A binder at this site had to reconcile two kinds of chemistry: exposed hydrophobic side chains, which favor burial, and backbone groups and charges, which need polar partners once water is displaced. The target was the proteasome beta subunit of Stackebrandtia nassauensis.

Target sequence: TTIVALRCNEGVVMAGDRRATQGNMISLRDIQKVFPADAYSLIGIAGTAGLGVEMIRLFQAELEHFEKLEGNALSLHGKANKLANMIRGNLGIAMQGLAVLPLFAGFDTDAPDAASAGRIFSYDVVGGIYEEREYDAIGSGSIFAKSALKKRFQSEVDATEATRLAIEALYDAADDDSATGGPDLTRKLFPTVFTATADGAKRVPDAEIEAVSRAVVAARLENPGG

The starting design was an 88-residue helical minibinder: SSPKLEKLFPKFIREQIKVLEKMPQKAARQLVKIMKKALKEGKTMAETLEDLKEYAKKNKDDPDFLKVVATKNEVLNVFLLSIMKMAN

Predicted starting complex, target first:
């Protein structure tokens, strides 16, 4: 599994691979690992797949419940803190072999402009919360994705360029991590990509991600290192 | 700090030792040494996490250690990535 999040001029981009493994075998080729958490935020999950989906569902429900009771959404930082509390509450289950870590990102509707509105939060298993200014990654392929982004990420990129950088980082992670799915041209399986901008959390259309992924592969045929 | 978590932690560490002992990297053996010492000395979860954090801080750029962190074992991967995050 590799999940990446990048800031961009319009907010944030989050992308994830589609592979589930069981031991040395591919168990699923097309799972979804990145989801909208609410109207302006995104969540990706790495670790035990069943527990990860449950955490996402509970988090979505808690954010919705807060809005219904209070008449307004939590701030983006408040949402990130809510997720940290959930991680702390699950630590006993994590120690019993059911560990998950989320990556959280969103568009801060309280920010003075769109260029400063994209925010990324990562966590540790004891519920420590960390804000990253440019990009972050989680999962078994995260160290490879971060290495790729360290070399290629530029400040002041738009969402289209951030999407391309995310797909390249996932490509490189898949090249080094057998638990991360690379682009599958014959099955037409490509990363799941969401953006969170002033227009809200939106999935990038599959046709657009296919086109970007094919362009990345074509470029690597000419220059294998990128 | 939770009494329930302190009861679970030694078993959790023993399970991670079993996974690490199967790995060829020197860093895996060094992590096993830290974990075994923590168990023998009856260290708390906080003390054990601090020892592992110090190791990760010193070795954050070592390719041998990074191969251990990139393990396909989901629980160990999540745990080691968390240790690296704490060490940052």

All structures and effects were computational, with a prediction rather than an assay deciding each verdict. Each mutant was made from, and compared with, the best design so far, called the reference. Substitutions were always in the binder.

## Mutant 1

The binder received leucine in place of Phe12, serine in place of Lys72 and phenylalanine in place of Asn77. On the target, Phe12 had touched Met95, Lys72 had hydrogen-bonded to Ser178, and Asn77 to the Ser140 backbone. The mutant ranked far lower. It could not be placed confidently on the target, perhaps because two hydrogen-bonding residues changed at once.

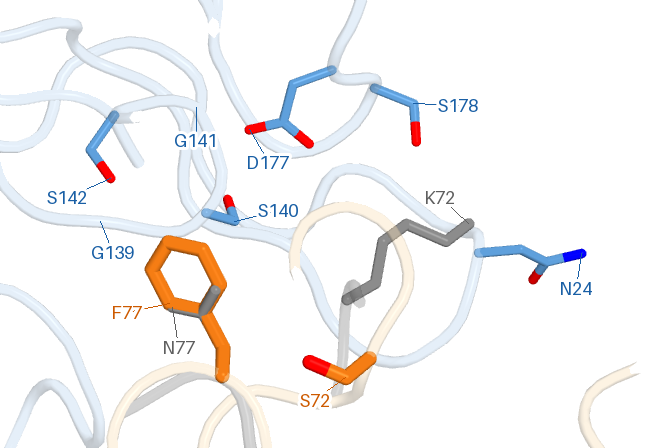
Phenylalanine in place of Asn77 and serine in place of Lys72, overlaid on the earlier pose near target Ser140 and Ser178, with old side chains gray, new ones orange and target residues blue. In every panel, a dashed line is a polar contact in that particular model; only those that persist from model to model count as bonds in the text.

## Mutant 2

Aspartate was introduced in place of Val75, which lay in helix 5 against target Gly97 and Ala99. Predicted affinity fell sharply. No reliable complex emerged, probably because a carboxylate is costly to desolvate against a loop segment offering no countercharge.

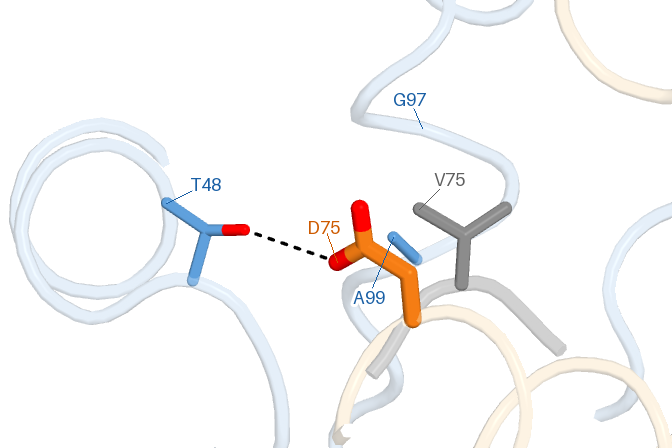
Aspartate in place of Val75, near target Thr48, Gly97 and Ala99.

## Mutant 3

This mutant had arginine in place of Glu15, a helix 1 residue without a consistent target contact. It was predicted to bind better and became the reference. Arg15 hydrogen-bonded to the backbone of target Met95 and rested against Gln96. Its long side chain can donate hydrogen bonds to a carbonyl, as glutamate cannot, which plausibly explained the gain.

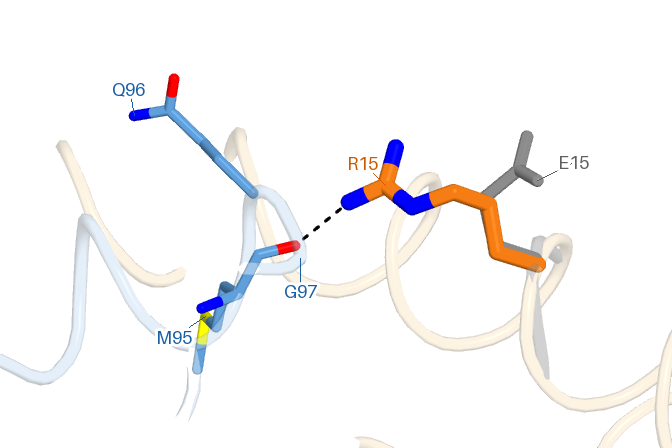
Arginine in place of Glu15, near target Met95, Gln96 and Gly97.

## Mutant 4

Serine in place of Phe9 was combined with phenylalanine in place of Arg15 and tyrosine in place of Glu74. The first two original residues had engaged target Met95, and Glu74 had touched target Gly47. The combination was predicted to be strongly deleterious. Its binding mode was unresolved; losing both hydrophobic cover and a hydrogen-bond donor at Met95 may have contributed, as may the tyrosine's bulk.

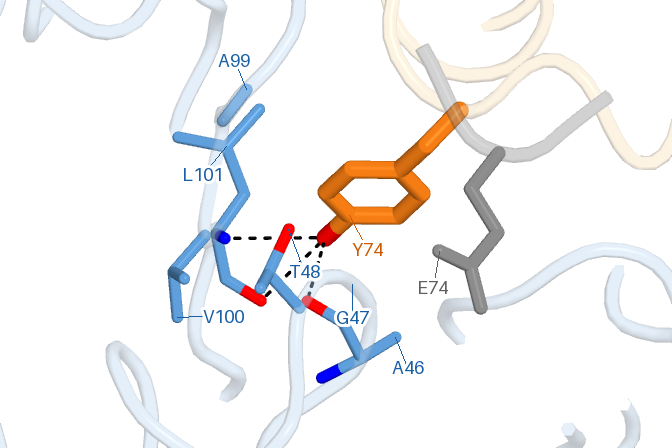
Tyrosine in place of Glu74, near target Gly47 and Ala99.

## Mutant 5

The substitutions were isoleucine in place of Leu5, asparagine in place of Val75 and isoleucine in place of Ser82. On the target, Leu5 had touched Leu91 and Met95, and Val75 had touched Gly97 and Ala99, while Ser82 had sat against Asp124 and hydrogen-bonded to the Val125 backbone. The mutant was predicted to bind far worse. No dependable pose was found. Isoleucine at 82 added bulk and removed a hydroxyl, one possible cause among the three changes.

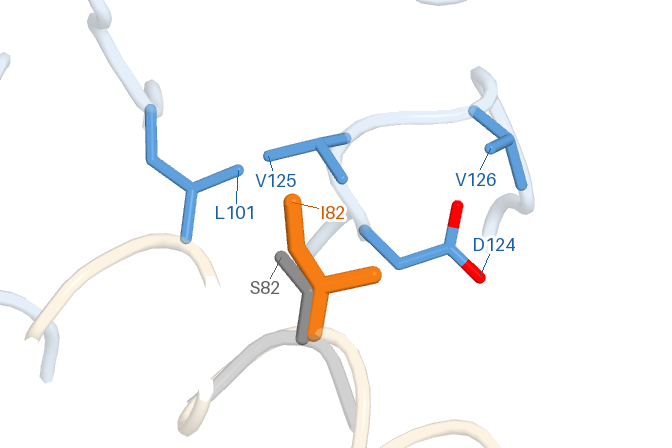
Isoleucine in place of Ser82, overlaid on the earlier pose near target Asp124 and Val125.

## Mutant 6

This design carried tryptophan in place of Phe12, leucine in place of Ala70 and threonine in place of Val78. Phe12 had contacted target Met95, Ala70 target Phe144, and Val78 target Ala99 and Leu101. It ranked far below the reference.

Trp12 and Thr78 hydrogen-bonded to the target backbone at Met95 and Ala99, respectively, and both reached Leu98, while Leu70 stayed on Phe144. However, binder Arg15 lost its hydrogen bond, and binder Leu8 and Ser82 parted from target Gly92 and Asp124. The new contacts may have come at the expense of the existing fit.

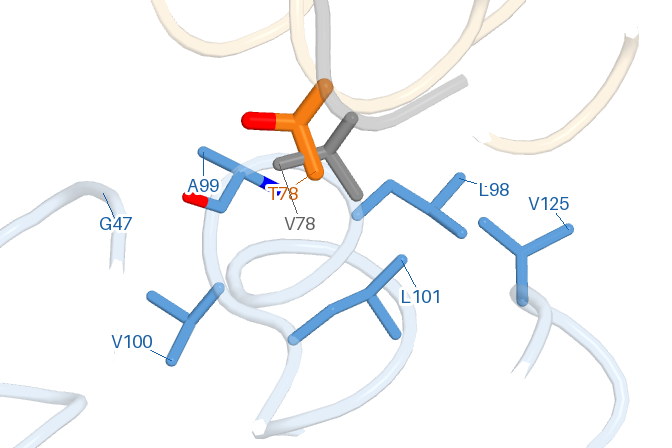
Threonine in place of Val78, near target Leu98, Ala99 and Leu101.

## Mutant 7

Leucine was tested in place of Phe9, one of the helix 1 residues covering target Met95. The substitution was predicted to be neutral and was not retained. Leu9 kept that contact, although binder Leu8 lost its own with Met95, suggesting that a large aliphatic group could stand in for the ring.

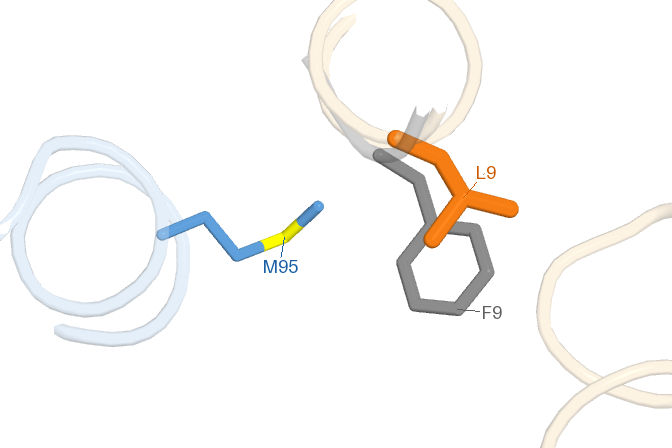
Leucine in place of Phe9, beside target Met95.

## Mutant 8

Isoleucine in place of Thr48 accompanied proline in place of Glu74 and threonine in place of Ser82. Binder Thr48 had lacked a regular partner, whereas Glu74 had met target Gly47, and Ser82 target Asp124 and Val125. Predicted affinity dropped steeply. The complex was too uncertain to interpret, but proline could have disturbed the helix 5 backbone, or threonine's extra methyl could have crowded Val125.

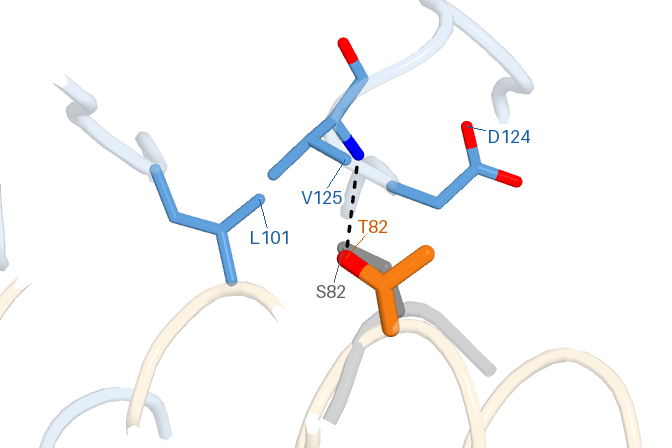
Threonine in place of Ser82, near target Leu101, Asp124 and Val125.

## Mutant 9

The sole substitution was methionine in place of Lys85. This helix 5 lysine had formed salt bridges with target Glu132 and Asp136, hydrogen-bonded to Ser122 and lain against Tyr130, with the target's like-charged Lys146 nearby. The change was predicted to be highly deleterious. No convincing pose remained. Methionine is similarly long but uncharged, so the ammonium group was probably what this acidic patch required.

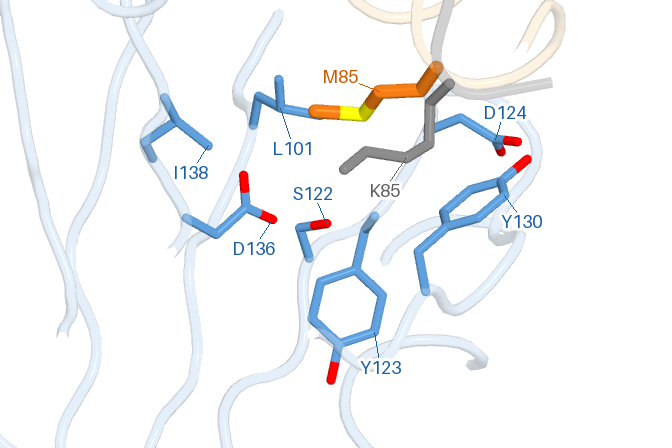
Methionine in place of Lys85, near target Ser122, Tyr130 and Asp136.

## Mutant 10

Methionine was next put in place of Lys72, a loop residue that had hydrogen-bonded to target Ser178. This mutant ranked much lower. Met72 only grazed target Gly23, Asp177, Ser178 and Ala179, consistent with these polar loops needing a hydrogen-bond donor or a positive charge.

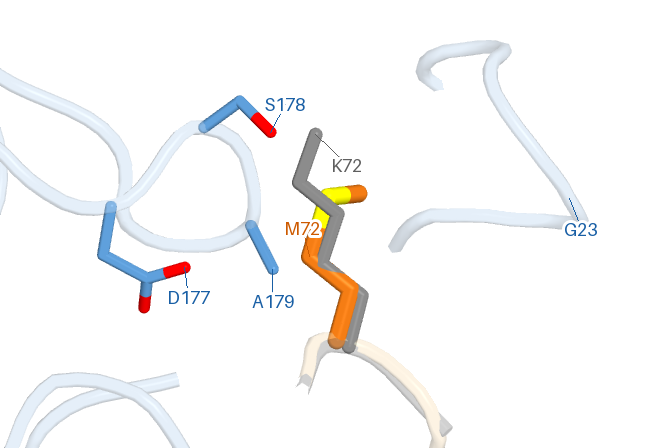
Methionine in place of Lys72, near target Gly23, Asp177, Ser178 and Ala179.

## Mutant 11

The binder received glutamate in place of Leu5, glutamine in place of Glu47 and threonine in place of Val75. Leu5 had touched target Leu91 and Met95, Val75 had touched target Gly97 and Ala99, and Glu47 had made no lasting contact. Predicted affinity rose, and all three substitutions entered the reference.

Glu5 kept leucine's contacts and added a salt bridge to target Arg88. Thr75 stayed against Ala99 and hydrogen-bonded to the Gly97 backbone. Gln47 remained unengaged, while binder Met45 reached target Leu91. Either new polar interaction could have helped. Unlike the aspartate and asparagine tried at 75, threonine preserved valine's branched shape.

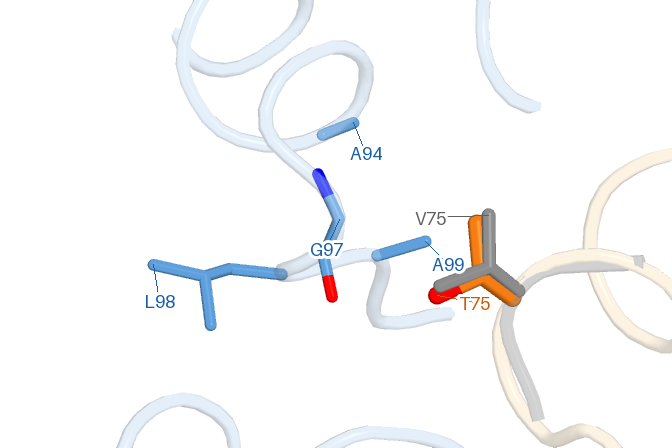
Threonine in place of Val75, near target Gly97 and Ala99.

## Mutant 12

This mutant combined isoleucine in place of Phe12, glutamine in place of Ala70 and asparagine in place of Leu81. On the target, Phe12 had covered Met95, Ala70 had met Ile143 and Phe144, and Leu81 had lightly brushed Gly139, Ser142 and Ile143. It was predicted to bind much worse. No trustworthy placement was obtained; polar amides may have been poorly suited to the hydrophobic surface around Ile143.

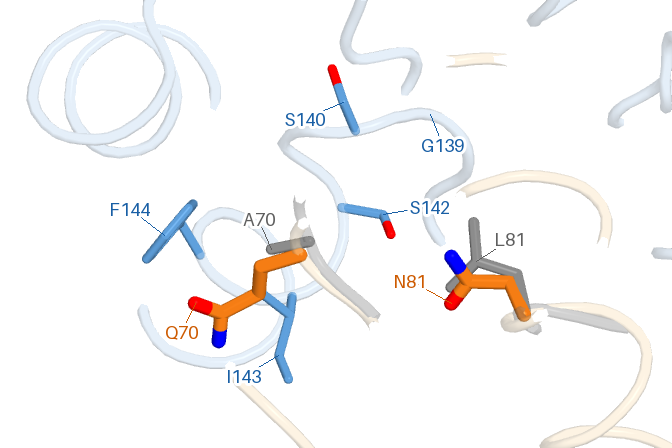
Glutamine in place of Ala70 and asparagine in place of Leu81, near target Gly139, Ile143 and Phe144.

## Mutant 13

Valine was introduced in place of Phe9, which had rested on target Met95. The design ranked far lower. Val9 still touched Met95, and helix 5 gained contacts with target Val100 and Gly139, but binder Glu5 lost its salt bridge and binder Met45 left target Leu91. Since leucine had been tolerated in an earlier reference, valine was perhaps too short, or its beta branch too unfavorable in a helix.

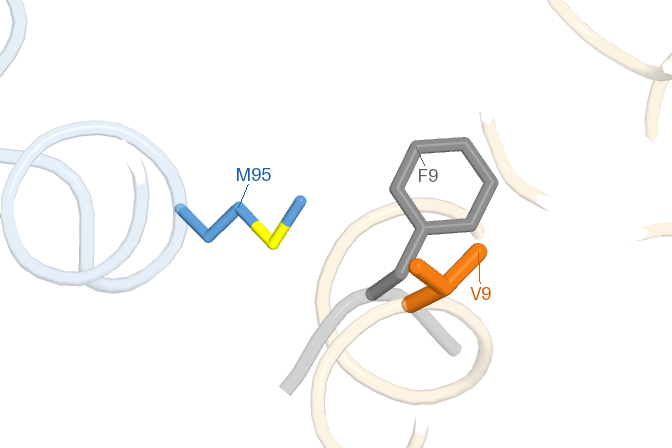
Valine in place of Phe9, beside target Met95.

## Mutant 14

Serine was tested in place of Asn88, the C-terminal residue, which had no persistent target contact. Predicted affinity was essentially unchanged, and the reference stood. Ser88 found no partner either, as might be expected outside the interface.

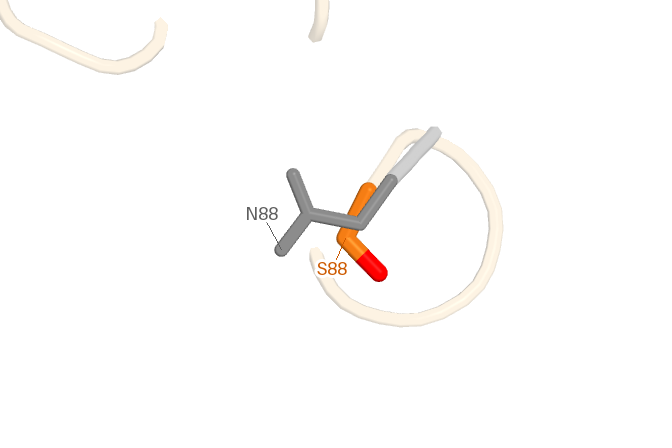
Serine in place of Asn88, with no target residue near enough to draw.

## Mutant 15

The substitutions were threonine in place of Val69, glutamate in place of Asn77 and threonine in place of Val78. On the target, Val69 had skimmed Ile143, Asn77 had hydrogen-bonded to the Ser140 backbone, and Val78 had lain against Ala99 and Leu101. Together they were predicted to be severely deleterious. Without a credible pose the cause was uncertain, although added polarity beside Leu101 would also fit mutant 6.

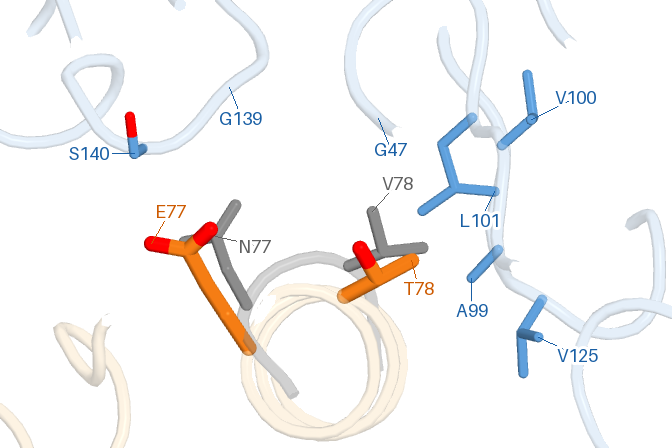
Threonine in place of Val78 and glutamate in place of Asn77, near target Ala99, Leu101 and Ser140.

## Mutant 16

This design had alanine in place of Lys7, glutamate in place of Arg14 and leucine in place of Phe79. None of the original residues had consistently touched the target. The set was predicted to be beneficial and was carried forward.

The new side chains also stayed unengaged. Elsewhere, binder Leu66, Lys72 and Val78 gained contacts with target Ile143, Ala179 and Val100, respectively, while binder Met86 left target Val126. An indirect adjustment of the helices was possible, but the contacts did not identify a cause.

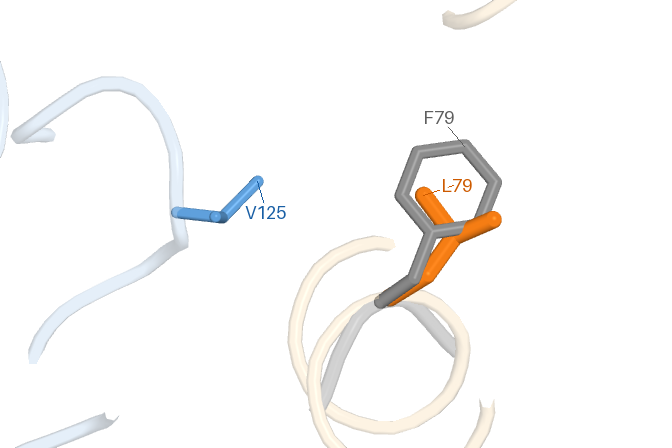
Leucine in place of Phe79, near target Val125.

## Mutant 17

Glutamine in place of Arg15 was combined with glutamate in place of Leu66 and arginine in place of Asn77. The original target partners had been the Met95 backbone, Ile143 and Ser140, respectively. The mutant ranked far below the reference.

Arg77 remained on Ser140, but Gln15 and Glu66 scarcely reached their partners. Binder Thr75 gained packing against target Gly97, whereas binder Glu5 lost its salt bridge, and Leu8 and Lys72 parted from target Met95 and Ala179. A looser hold around both Met95 and Ile143 was a likely explanation.

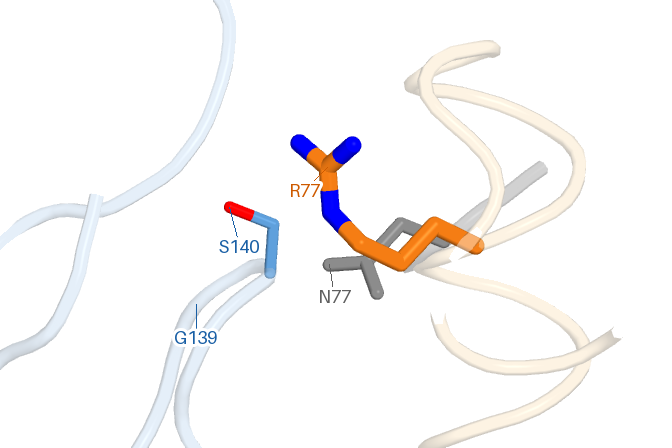
Arginine in place of Asn77, near target Gly139 and Ser140.

## The resulting design

Mutant 16 was the best design overall, ranking far above the start with a confidently predicted interface. It carried Arg15 from mutant 3, Glu5, Gln47 and Thr75 from mutant 11, and its own Ala7, Glu14 and Leu79.

Final sequence: SSPKEEALFPKFIERQIKVLEKMPQKAARQLVKIMKKALKEGKTMAQTLEDLKEYAKKNKDDPDFLKVVATKNETLNVLLLSIMKMAN

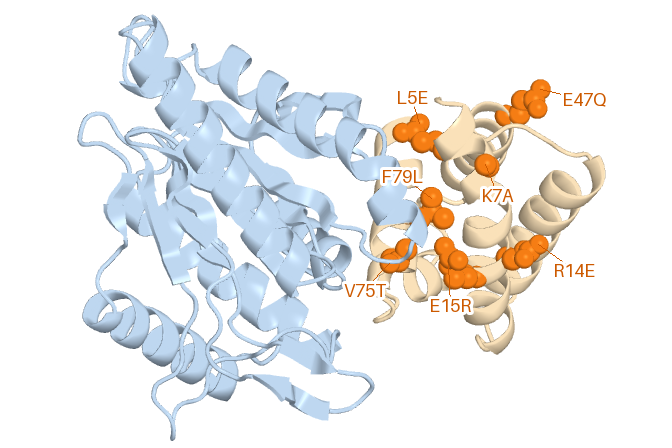
The whole final complex, with the target pale blue, the binder pale orange and side chains that differ from the start as orange spheres.

The predictions favored a binder that surrounded target Met95 with hydrophobic side chains, here Leu8, Phe9, Phe12 and Met45, with phenylalanine or leucine at position 9. Single substitutions also supported three basic residues: Arg15 for the target's Met95 backbone, Lys72 for its Asn24 and Ser178, and Lys85 for its Ser122, Glu132 and Asp136.

Other preferences rested on combined substitutions and were less certain. The predictions favored glutamate at 5 facing target Arg88, threonine at 75 facing the target's Gly97 backbone, and nonpolar Leu66 and Ala70 against target Ile143 and Phe144. Along helix 5 they favored keeping Glu74, Asn77, hydrophobic Val78 and Leu81, and the small Ser82.

The clearest things to avoid were aspartate at 75, valine at 9, and uncharged methionine at 72 or 85. Added hydrogen bonds accompanied higher predicted affinity when the existing contacts survived alongside them.